The target is secondary thiamine-phosphate synthase enzyme.

Target sequence: MHSIQIKTGSREAMIDITARLEELLRNQGTTTGLMTIYTPHTTTGLTINEGADPDVCRDILTHLRTMIPHQADFRHAEGNSDAHIKATLFGSSVQVIVHEGRLMLGTWQRIFLGEFDGPRSRTVWVKILG

Starting antibody Fv, numbered sequentially along each chain: VH: QVQLVQSGAEVKKPGASVKVSCKGSGYTFTALYMHWVRQAPGQRLEWIGEIDLISGLAYYNQKFKGRVTLTVDISASTAYMELSSLRSEDTAVYYCARAEKVKGSDGMTYVWGQGTLVTVSS VL: DVVMTQSPLSLPVTPGEPASISCRSSQSILDPGPGATVNWYLQKPGQSPQLLIYGVSNRDSGVPDRFSGSGSGTDFTLKISRVEAEDVGVYYCMQNNRFSLTFGQGTKVEIK

Predicted starting complex, target first:
């Protein structure tokens, strides 16, 4: 199992971690298998979406902020329920097929860590099976 | 409108190296991957390699492995292909090509640079 | 690697007559989509390749309807229903398997 450290710079961000994961795969030499990527944090999420147009990530964050405002009728004592909800919507893990030594992503796909309660230092767990 | 502008023609002697540049403009230089392709006189188009424009990770056609290096300067919106130990059979037009999404479709096309003629002669 | 094999390699035509170019892949090409596809290009003398057909059968914007593409699996075809003088050049099929681009040998279309 591998651990990747990601420094987030703002309260909300979608951080492209694809290059870190491709470099890790290259160093491991696995040619066929499955990469599973997991966040152990309750205020971050993982998703695969378009990375070719940066406005896709901007629109996702903007509209999540509209749908789930920071202040609402929430009872969580830390006051970050919006972050927990957004993390839940993204999910805690993604999986990518490894084929011919590469991540099997569509041409436009990138792997994003969604930060919803930053800035912080975040951990992402990675396991390659195969 | 995305455009790719390549550096000018080059004449080289056998054993030398050449570095071809490919500058993107008109937006989204971050359309992830750049391919390099060449065409020798009278020959088919031949794939050289691909570079991830964000990470700089490159993948090469085994035919060229060890002689070709692909790099990117993100701040200059410019990709580079360097071919070393040149031979006369490396005389070709070298192209950069970048995938573009077909609007309203799952399809893709490629935007091509204008080509760079590299001539290797004694 | 996927090898693309075109036939014929030379195709002299009379203007107004149909033309057909075939391309066979060494491996099955999956359905067209964001990952794997077959495209057709025309390269006129002294120019970069220009797109005619993407995703096996879709004409690019501005491409005349006399051009059509078809195929599946390992067999793909470009047809020109009535060849015009402006259609001369070298035609290439190309596959993209998300990792590399490979091209057919080219078919030189000339007016007789």
């Amino acid at each position: 199992m591998h651990s990747i450290q990601i420094k987030t710079g703002s309260r909300e961000a979608m951080i492209d971690i694809t290059a870190r994961l491709e470099e890790l795969l290259r160093n491991q030499g696995t040619t066929t298998g499955l990469m599973t990527i997991y966040t152990p944090h309750t205020t971050t999420g993982l998703t695969i979406n378009e990375g070719a147009d940066p406005d896709v990530c901007r629109d996702i964050l903007t509209h999540l902020r509209t749908m789930i405002p920071h202040q609402a009728d929430f009872r969580h004592a830390e006051g970050n329920s919006d972050a927990h909800i957004k993390a839940t919507l993204f999910g805690s893990s993604v999986q990518v097929i490894v084929h011919e030594g590469r991540l099997m992503l569509g041409t436009w796909q990138r792997i994003f860590l969604g930060e919803f309660d930053g800035p912080r230092s975040r951990t992402v767990w990675v396991k390659i099976l195969g | 409108q995305v455009q790719l502008v390549q550096s000018g023609a080059e004449v080289k002697k056998p054993g030398a190296s050449v570095k071809v540049s490919c500058k993107g403009s008109g937006y989204t230089f971050t359309a992830l991957y750049m391919h390099w392709v060449r065409q020798a006189p009278g020959q088919r188009l031949e794939w050289i390699g691909e570079i991830d424009l964000i990470s700089g990770l490159a993948y090469y056609n085994q035919k060229f492995k060890g002689r070709v290096t692909l790099t990117v300067d993100i701040s200059a919106s410019t990709a580079y292909m360097e071919l070393s130990s040149l031979r006369s059979e490396d005389t070709a037009v070298y192209y950069c090509a970048r995938a573009e999404k077909v609007k309203g479709s799952d399809g893709m096309t490629y935007v091509w640079g204008q080509g760079t003629l590299v001539t290797v002669s004694s | 690697d996927v090898v693309m094999t075109q036939s014929p390699l030379s195709l002299p035509v009379t203007p107004g007559e149909p033309a057909s170019i075939s391309c066979r892949s060494s491996q099955s090409i999956l359905d067209p989509g964001p990952g794997a596809t077959v495209n057709w290009y025309l390269q006129k003398p002294g120019q970069s390749p220009q797109l005619l057909i993407y995703g096996v059968s879709n004409r690019d914007s501005g491409v005349p309807d006399r051009f059509s593409g078809s195929g599946s699996g390992t067999d793909f075809t470009l047809k020109i229903s009535r060849v015009e003088a402006e259609d001369v050049g070298v035609y290439y099929c190309m596959q993209n398997n998300r990792f590399s681009l490979t091209f057919g040998q080219g078919t030189k279309v000339e007016i007789k």

All structures and outcomes here are computed predictions, plausible but not confirmed by measurement.

## Step 1

How do VH I54D, VH K101N and VL F99E affect the starting design?

Result: The variant ranks far lower, with no reliable pose. It gives up the VH Lys101 salt bridge to target Glu50 and the VL Phe99 ring against target Arg102 and Met104. Either loss could matter.

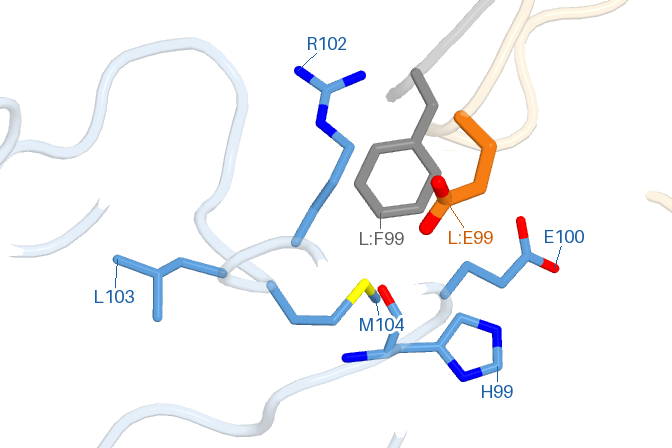
VL F99E overlaid on the parent's pose near target Arg102 and Met104, with the old side chain gray, the new orange and the target blue. The close-ups each come from a single predicted structure, whose polar contacts are dashed; the description keeps to bonds found in a majority of the models.

## Step 2

What follows from VH L57Y with VL P32I and S100P?

Result: Predicted binding is much poorer, and the placement is uncertain. In the parent, VH Leu57 lies against target Glu22 and Arg26. Neither VL position makes steady contact, but removing one proline and adding another may reshape their loops.

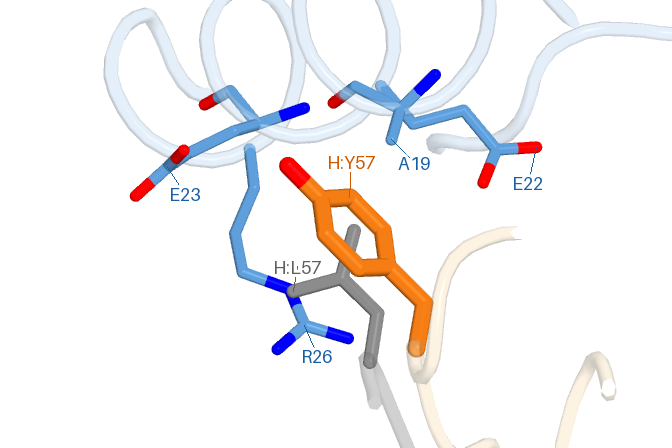
VH L57Y on the parent's pose, beside target Glu22 and Arg26.

## Step 3

Where do VH L57K, A99G and K101V place the design?

Result: It ranks far lower and finds no dependable pose. Valine cannot keep the salt bridge to target Glu50, while VH Lys57 would bring positive charge near target Arg26.

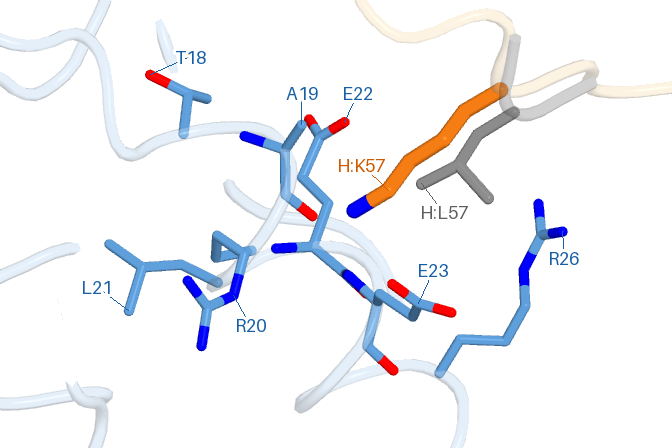
VH L57K on the parent's pose, near target Glu22, Glu23 and Arg26.

## Step 4

What do VH A31R, Y33W and Y59A do?

Result: They are computed to be very unfavorable, leaving the pose unresolved. Alanine removes the ring resting against target Arg26 and Arg102, and the two larger side chains may crowd the interface.

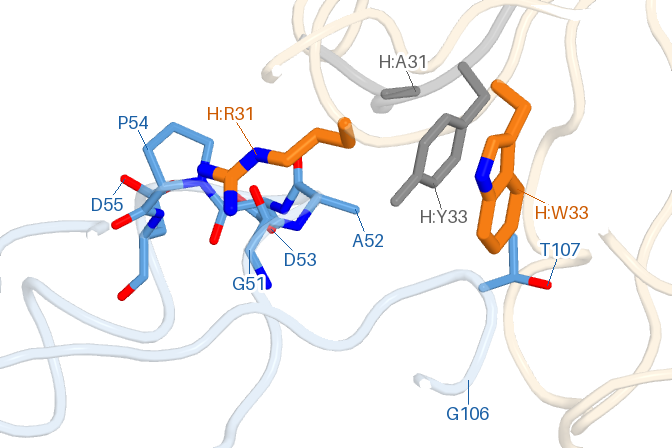
VH A31R and Y33W on the parent's pose, near target Ala52 and Thr107.

## Step 5

How do VH I54Q and VL G35D fare?

Result: The modelled interaction gets stronger, and this variant becomes the parent. Where glycine made no steady contact, VL Asp35 meets target Gly106 and hydrogen bonds to the backbone and side chain of target Thr107. VH Gln54 only grazes target Asp16 and Arg110, so aspartate seems the likelier contributor, though it is not tested alone.

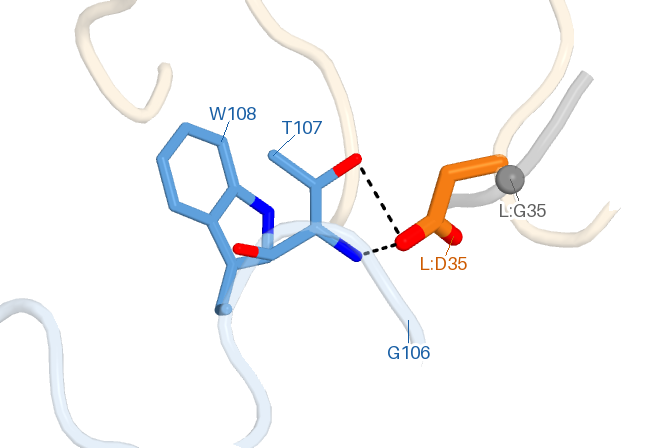
VL G35D beside target Gly106, Thr107 and Trp108.

## Step 6

What happens with VH L32V, L57D and A58D?

Result: This is a much poorer predicted binder, without a settled pose. Valine may fall short of target Ala52, Trp108 and Arg110, which VH Leu32 touches. The aspartates could attract target Arg26 but also repel target Glu22.

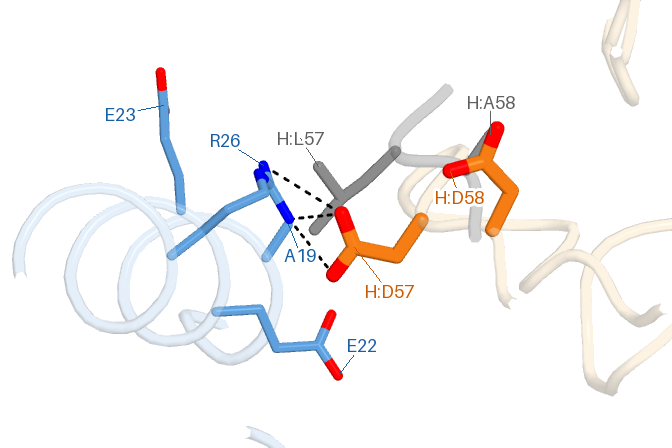
VH L57D and A58D near target Glu22, Glu23 and Arg26.

## Step 7

How does VH L32V do alongside VL D35E and F99Y?

Result: The variant ranks far lower and cannot be placed reliably. Although conservative, all three changes alter contacting residues, including the hydrogen-bond partner of target Thr107. L32V recurs from step 6, making it a suspect.

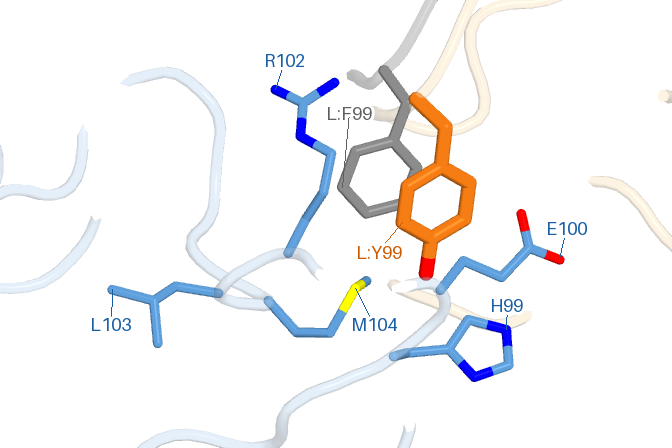
VL F99Y near target Arg102 and Met104.

## Step 8

What comes of VH Q54I, L57Y and M108P?

Result: The set is computed to be favorable and is carried forward. VH Ile54 rests against target Arg110, VH Tyr57 against target Arg26, and VH Pro108 against target Trp108. Several contacts disappear, including hydrogen bonds to target Glu22 and Arg26, so contacts alone do not explain the gain.

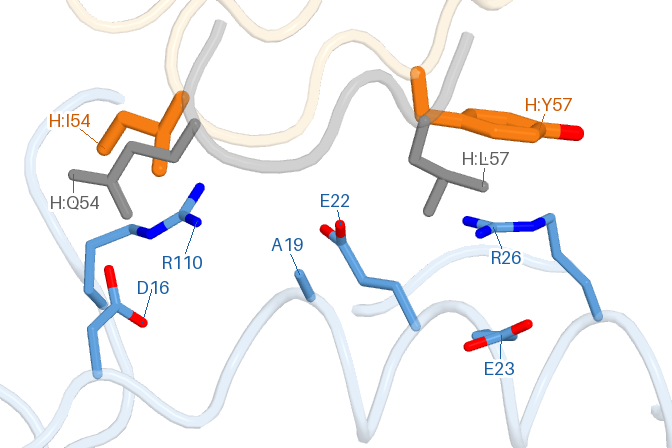
VH L57Y and Q54I with target Asp16, Arg26 and Arg110.

## Step 9

How do VH I54Y, A99Y and K101W compare with the parent?

Result: The modelled interaction gets much weaker, with no clear pose. VH Ala99 and Lys101 already touch target Trp108, so large rings may not fit. Tryptophan also forfeits the salt bridge to target Glu50.

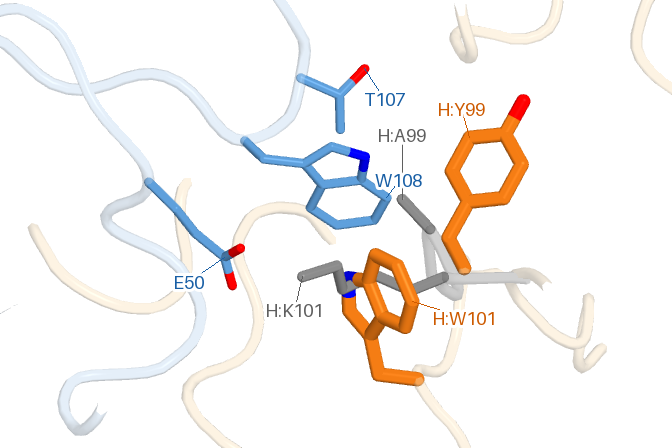
VH K101W and A99Y on the parent's pose, beside target Glu50 and Trp108.

## Step 10

What is the effect of VH I54Q and Y57L?

Result: The rank is about unchanged, and the parent stays. VH Leu57 spreads across target Ala19, Glu22, Glu23 and Arg26, while VH position 54 trades target Arg110 for Asp16. This variant differs from the step 5 design only by VH M108P, suggesting that proline supplies the gain in step 8.

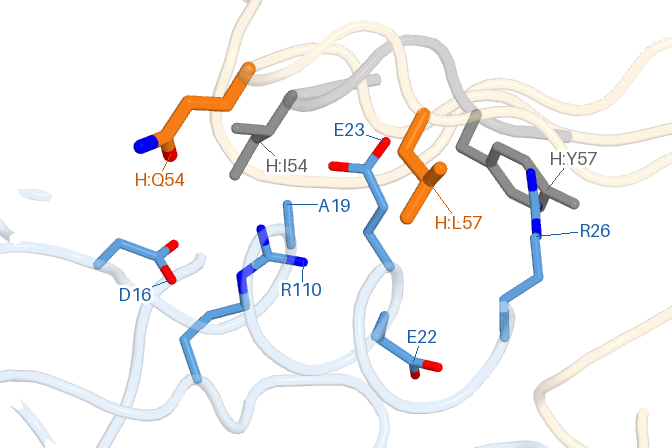
VH Y57L and I54Q with target Asp16, Glu22 and Arg26.

## Step 11

Where does VH Y57D with VL R98L rank?

Result: It ranks far lower, with its pose in doubt. Despite sitting near the like-charged target Arg102, VL Arg98 hydrogen bonds to the backbone of target Leu105, which a leucine side chain cannot do. Aspartate also replaces the ring against target Arg26.

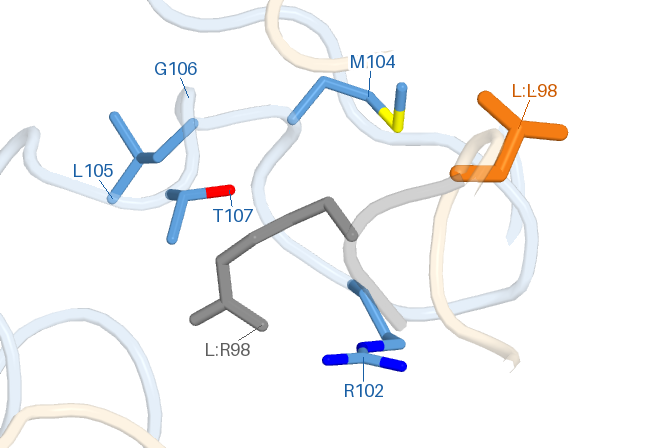
VL R98L near target Arg102, Leu105 and Gly106.

## Step 12

What do VH D52T, VL D35L and VL F99L produce?

Result: They give a poorer predicted binder. The salt bridge from VH Asp52 to target Arg110 disappears, as do the hydrogen bonds from VL Asp35 to target Thr107. VL Leu99 keeps target Arg102 but exchanges Met104 for Glu100. Added contacts elsewhere apparently do not compensate.

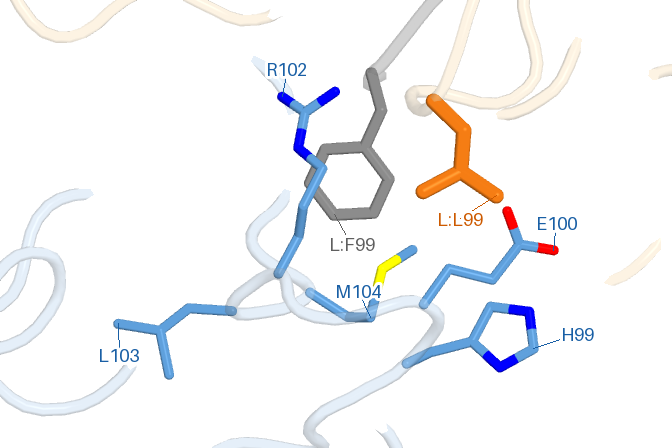
VL F99L with target Glu100, Arg102 and Met104.

## Step 13

How does the design respond to VH Y33F, Y57F and E100R?

Result: The modelled interaction gets weaker. VH Phe57 still touches target Arg26, and the other two positions make only glancing contact before and after. VH Leu32 loses target Gly51 and Arg110, but the cause remains unclear.

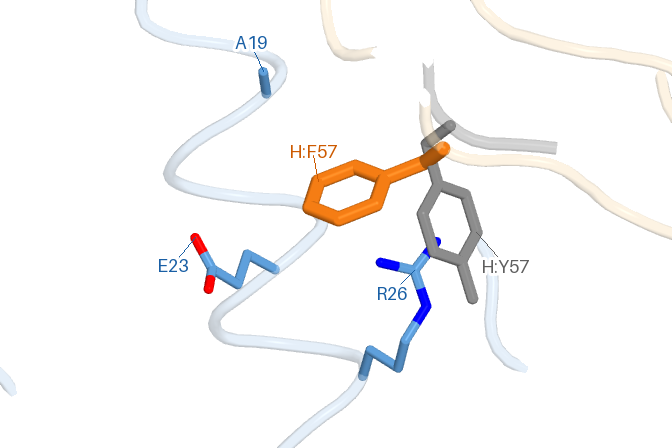
VH Y57F beside target Glu23 and Arg26.

## Step 14

What follows from VH D52N, G107D and P108R?

Result: The trio is computed to be very unfavorable, yielding no trustworthy pose. Asparagine lacks the charge that pairs with target Arg110, and replacing glycine and proline may alter the loop beside target Trp108.

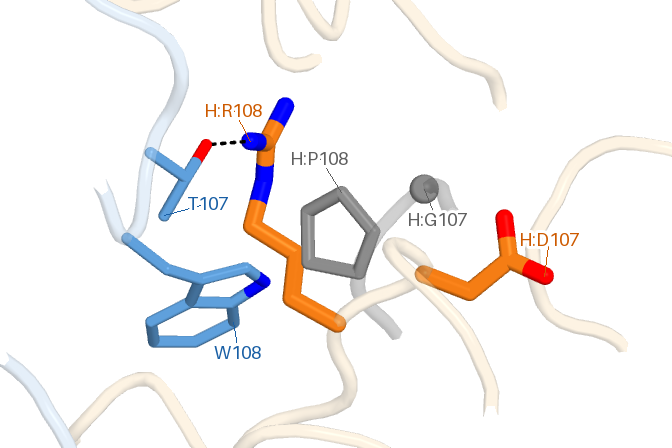
VH P108R and G107D near target Thr107 and Trp108.

## Step 15

How does VH P108R fare with VH I54Q and VL P32I?

Result: This is a better predicted binder and becomes the parent. VH Arg108 keeps contact with target Trp108 and adds a hydrogen bond to target Thr107, while VH Gln54 only brushes the target. VL Ile32 makes no steady contact, but nearby VL Pro34 gains target Met104 and Leu105.

No change earns sole credit. With P108R, P32I and L57Y all tolerated here, suspicion shifts to VH D52N or G107D in step 14, and to VL S100P in step 2.

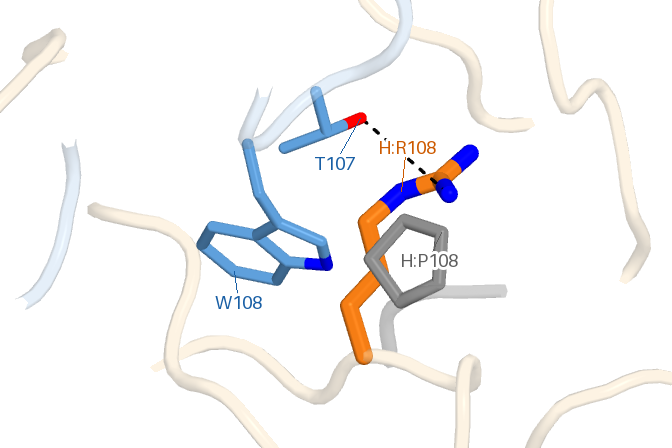
VH P108R beside target Thr107 and Trp108.

## Step 16

What happens with VH L32F and G107F?

Result: The variant ranks far lower, with no convincing placement. VH Leu32 fits against target Ala52, Trp108 and Arg110, and VH Gly107 skims the same tryptophan. Two added rings may overfill this space.

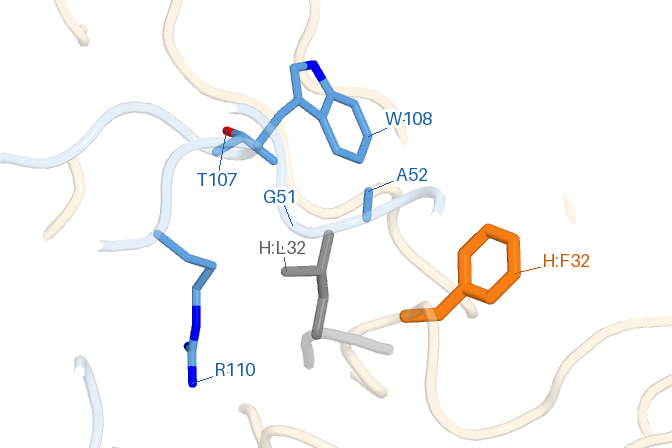
VH L32F on the parent's pose, near target Ala52, Trp108 and Arg110.

## Step 17

What do VH Y59G, VH R108K and VL D35E do?

Result: The modelled interaction gets much weaker. Glycine loses the tyrosine's hydrogen bond to target Arg26 and its contact with target Arg102. VH Lys108 and VL Glu35 both retain hydrogen bonds to target Thr107, but lysine loses the arginine's packing. The VH changes therefore look more likely to be responsible.

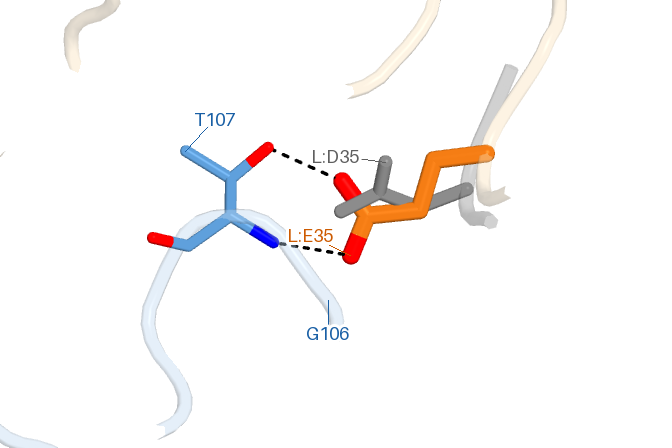
VL D35E beside target Gly106 and Thr107.

## What this target wants

The best design comes from step 15, carrying VH I54Q, L57Y and M108R with VL P32I and G35D. It ranks far higher than the start, and its interface is predicted with moderate confidence.

Final sequence: VH: QVQLVQSGAEVKKPGASVKVSCKGSGYTFTALYMHWVRQAPGQRLEWIGEIDLQSGYAYYNQKFKGRVTLTVDISASTAYMELSSLRSEDTAVYYCARAEKVKGSDGRTYVWGQGTLVTVSS VL: DVVMTQSPLSLPVTPGEPASISCRSSQSILDIGPDATVNWYLQKPGQSPQLLIYGVSNRDSGVPDRFSGSGSGTDFTLKISRVEAEDVGVYYCMQNNRFSLTFGQGTKVEIK

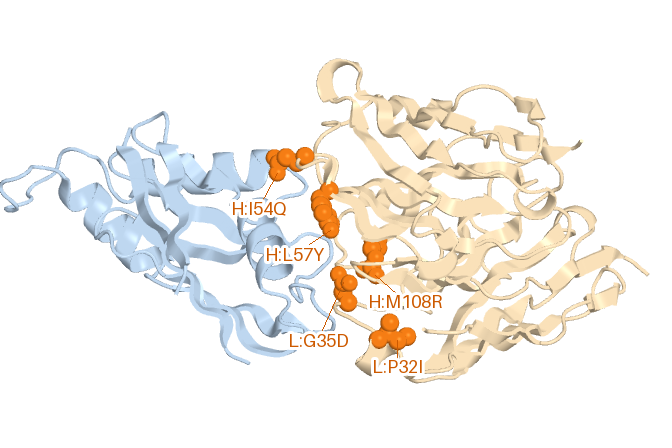
The final complex, with the target pale blue, the binder pale orange and side chains that differ from the start as orange spheres.

The predictions favor hydrogen-bond partners for target Thr107, supplied by VL Asp35 and VH Arg108, and a close fit around target Trp108 from VH Leu32, Ala99 and Lys101. They also favor keeping three charge pairs: VH Lys101 with target Glu50, VH Asp52 with target Arg110, and the never-varied VH Glu50 with target Arg102.

Aromatic rings at VH Tyr59 and VL Phe99 suit target Arg102, while VL Arg98 covers target Gly106 and Thr107. VH position 57 accepts tyrosine or leucine against target Arg26.

Because changes come in groups, the cautions are inferences. The predictions favor avoiding charge at VH position 57, resizing of VH Leu32, added rings near target Trp108, and removal of the salt bridges or the VH Tyr59 ring.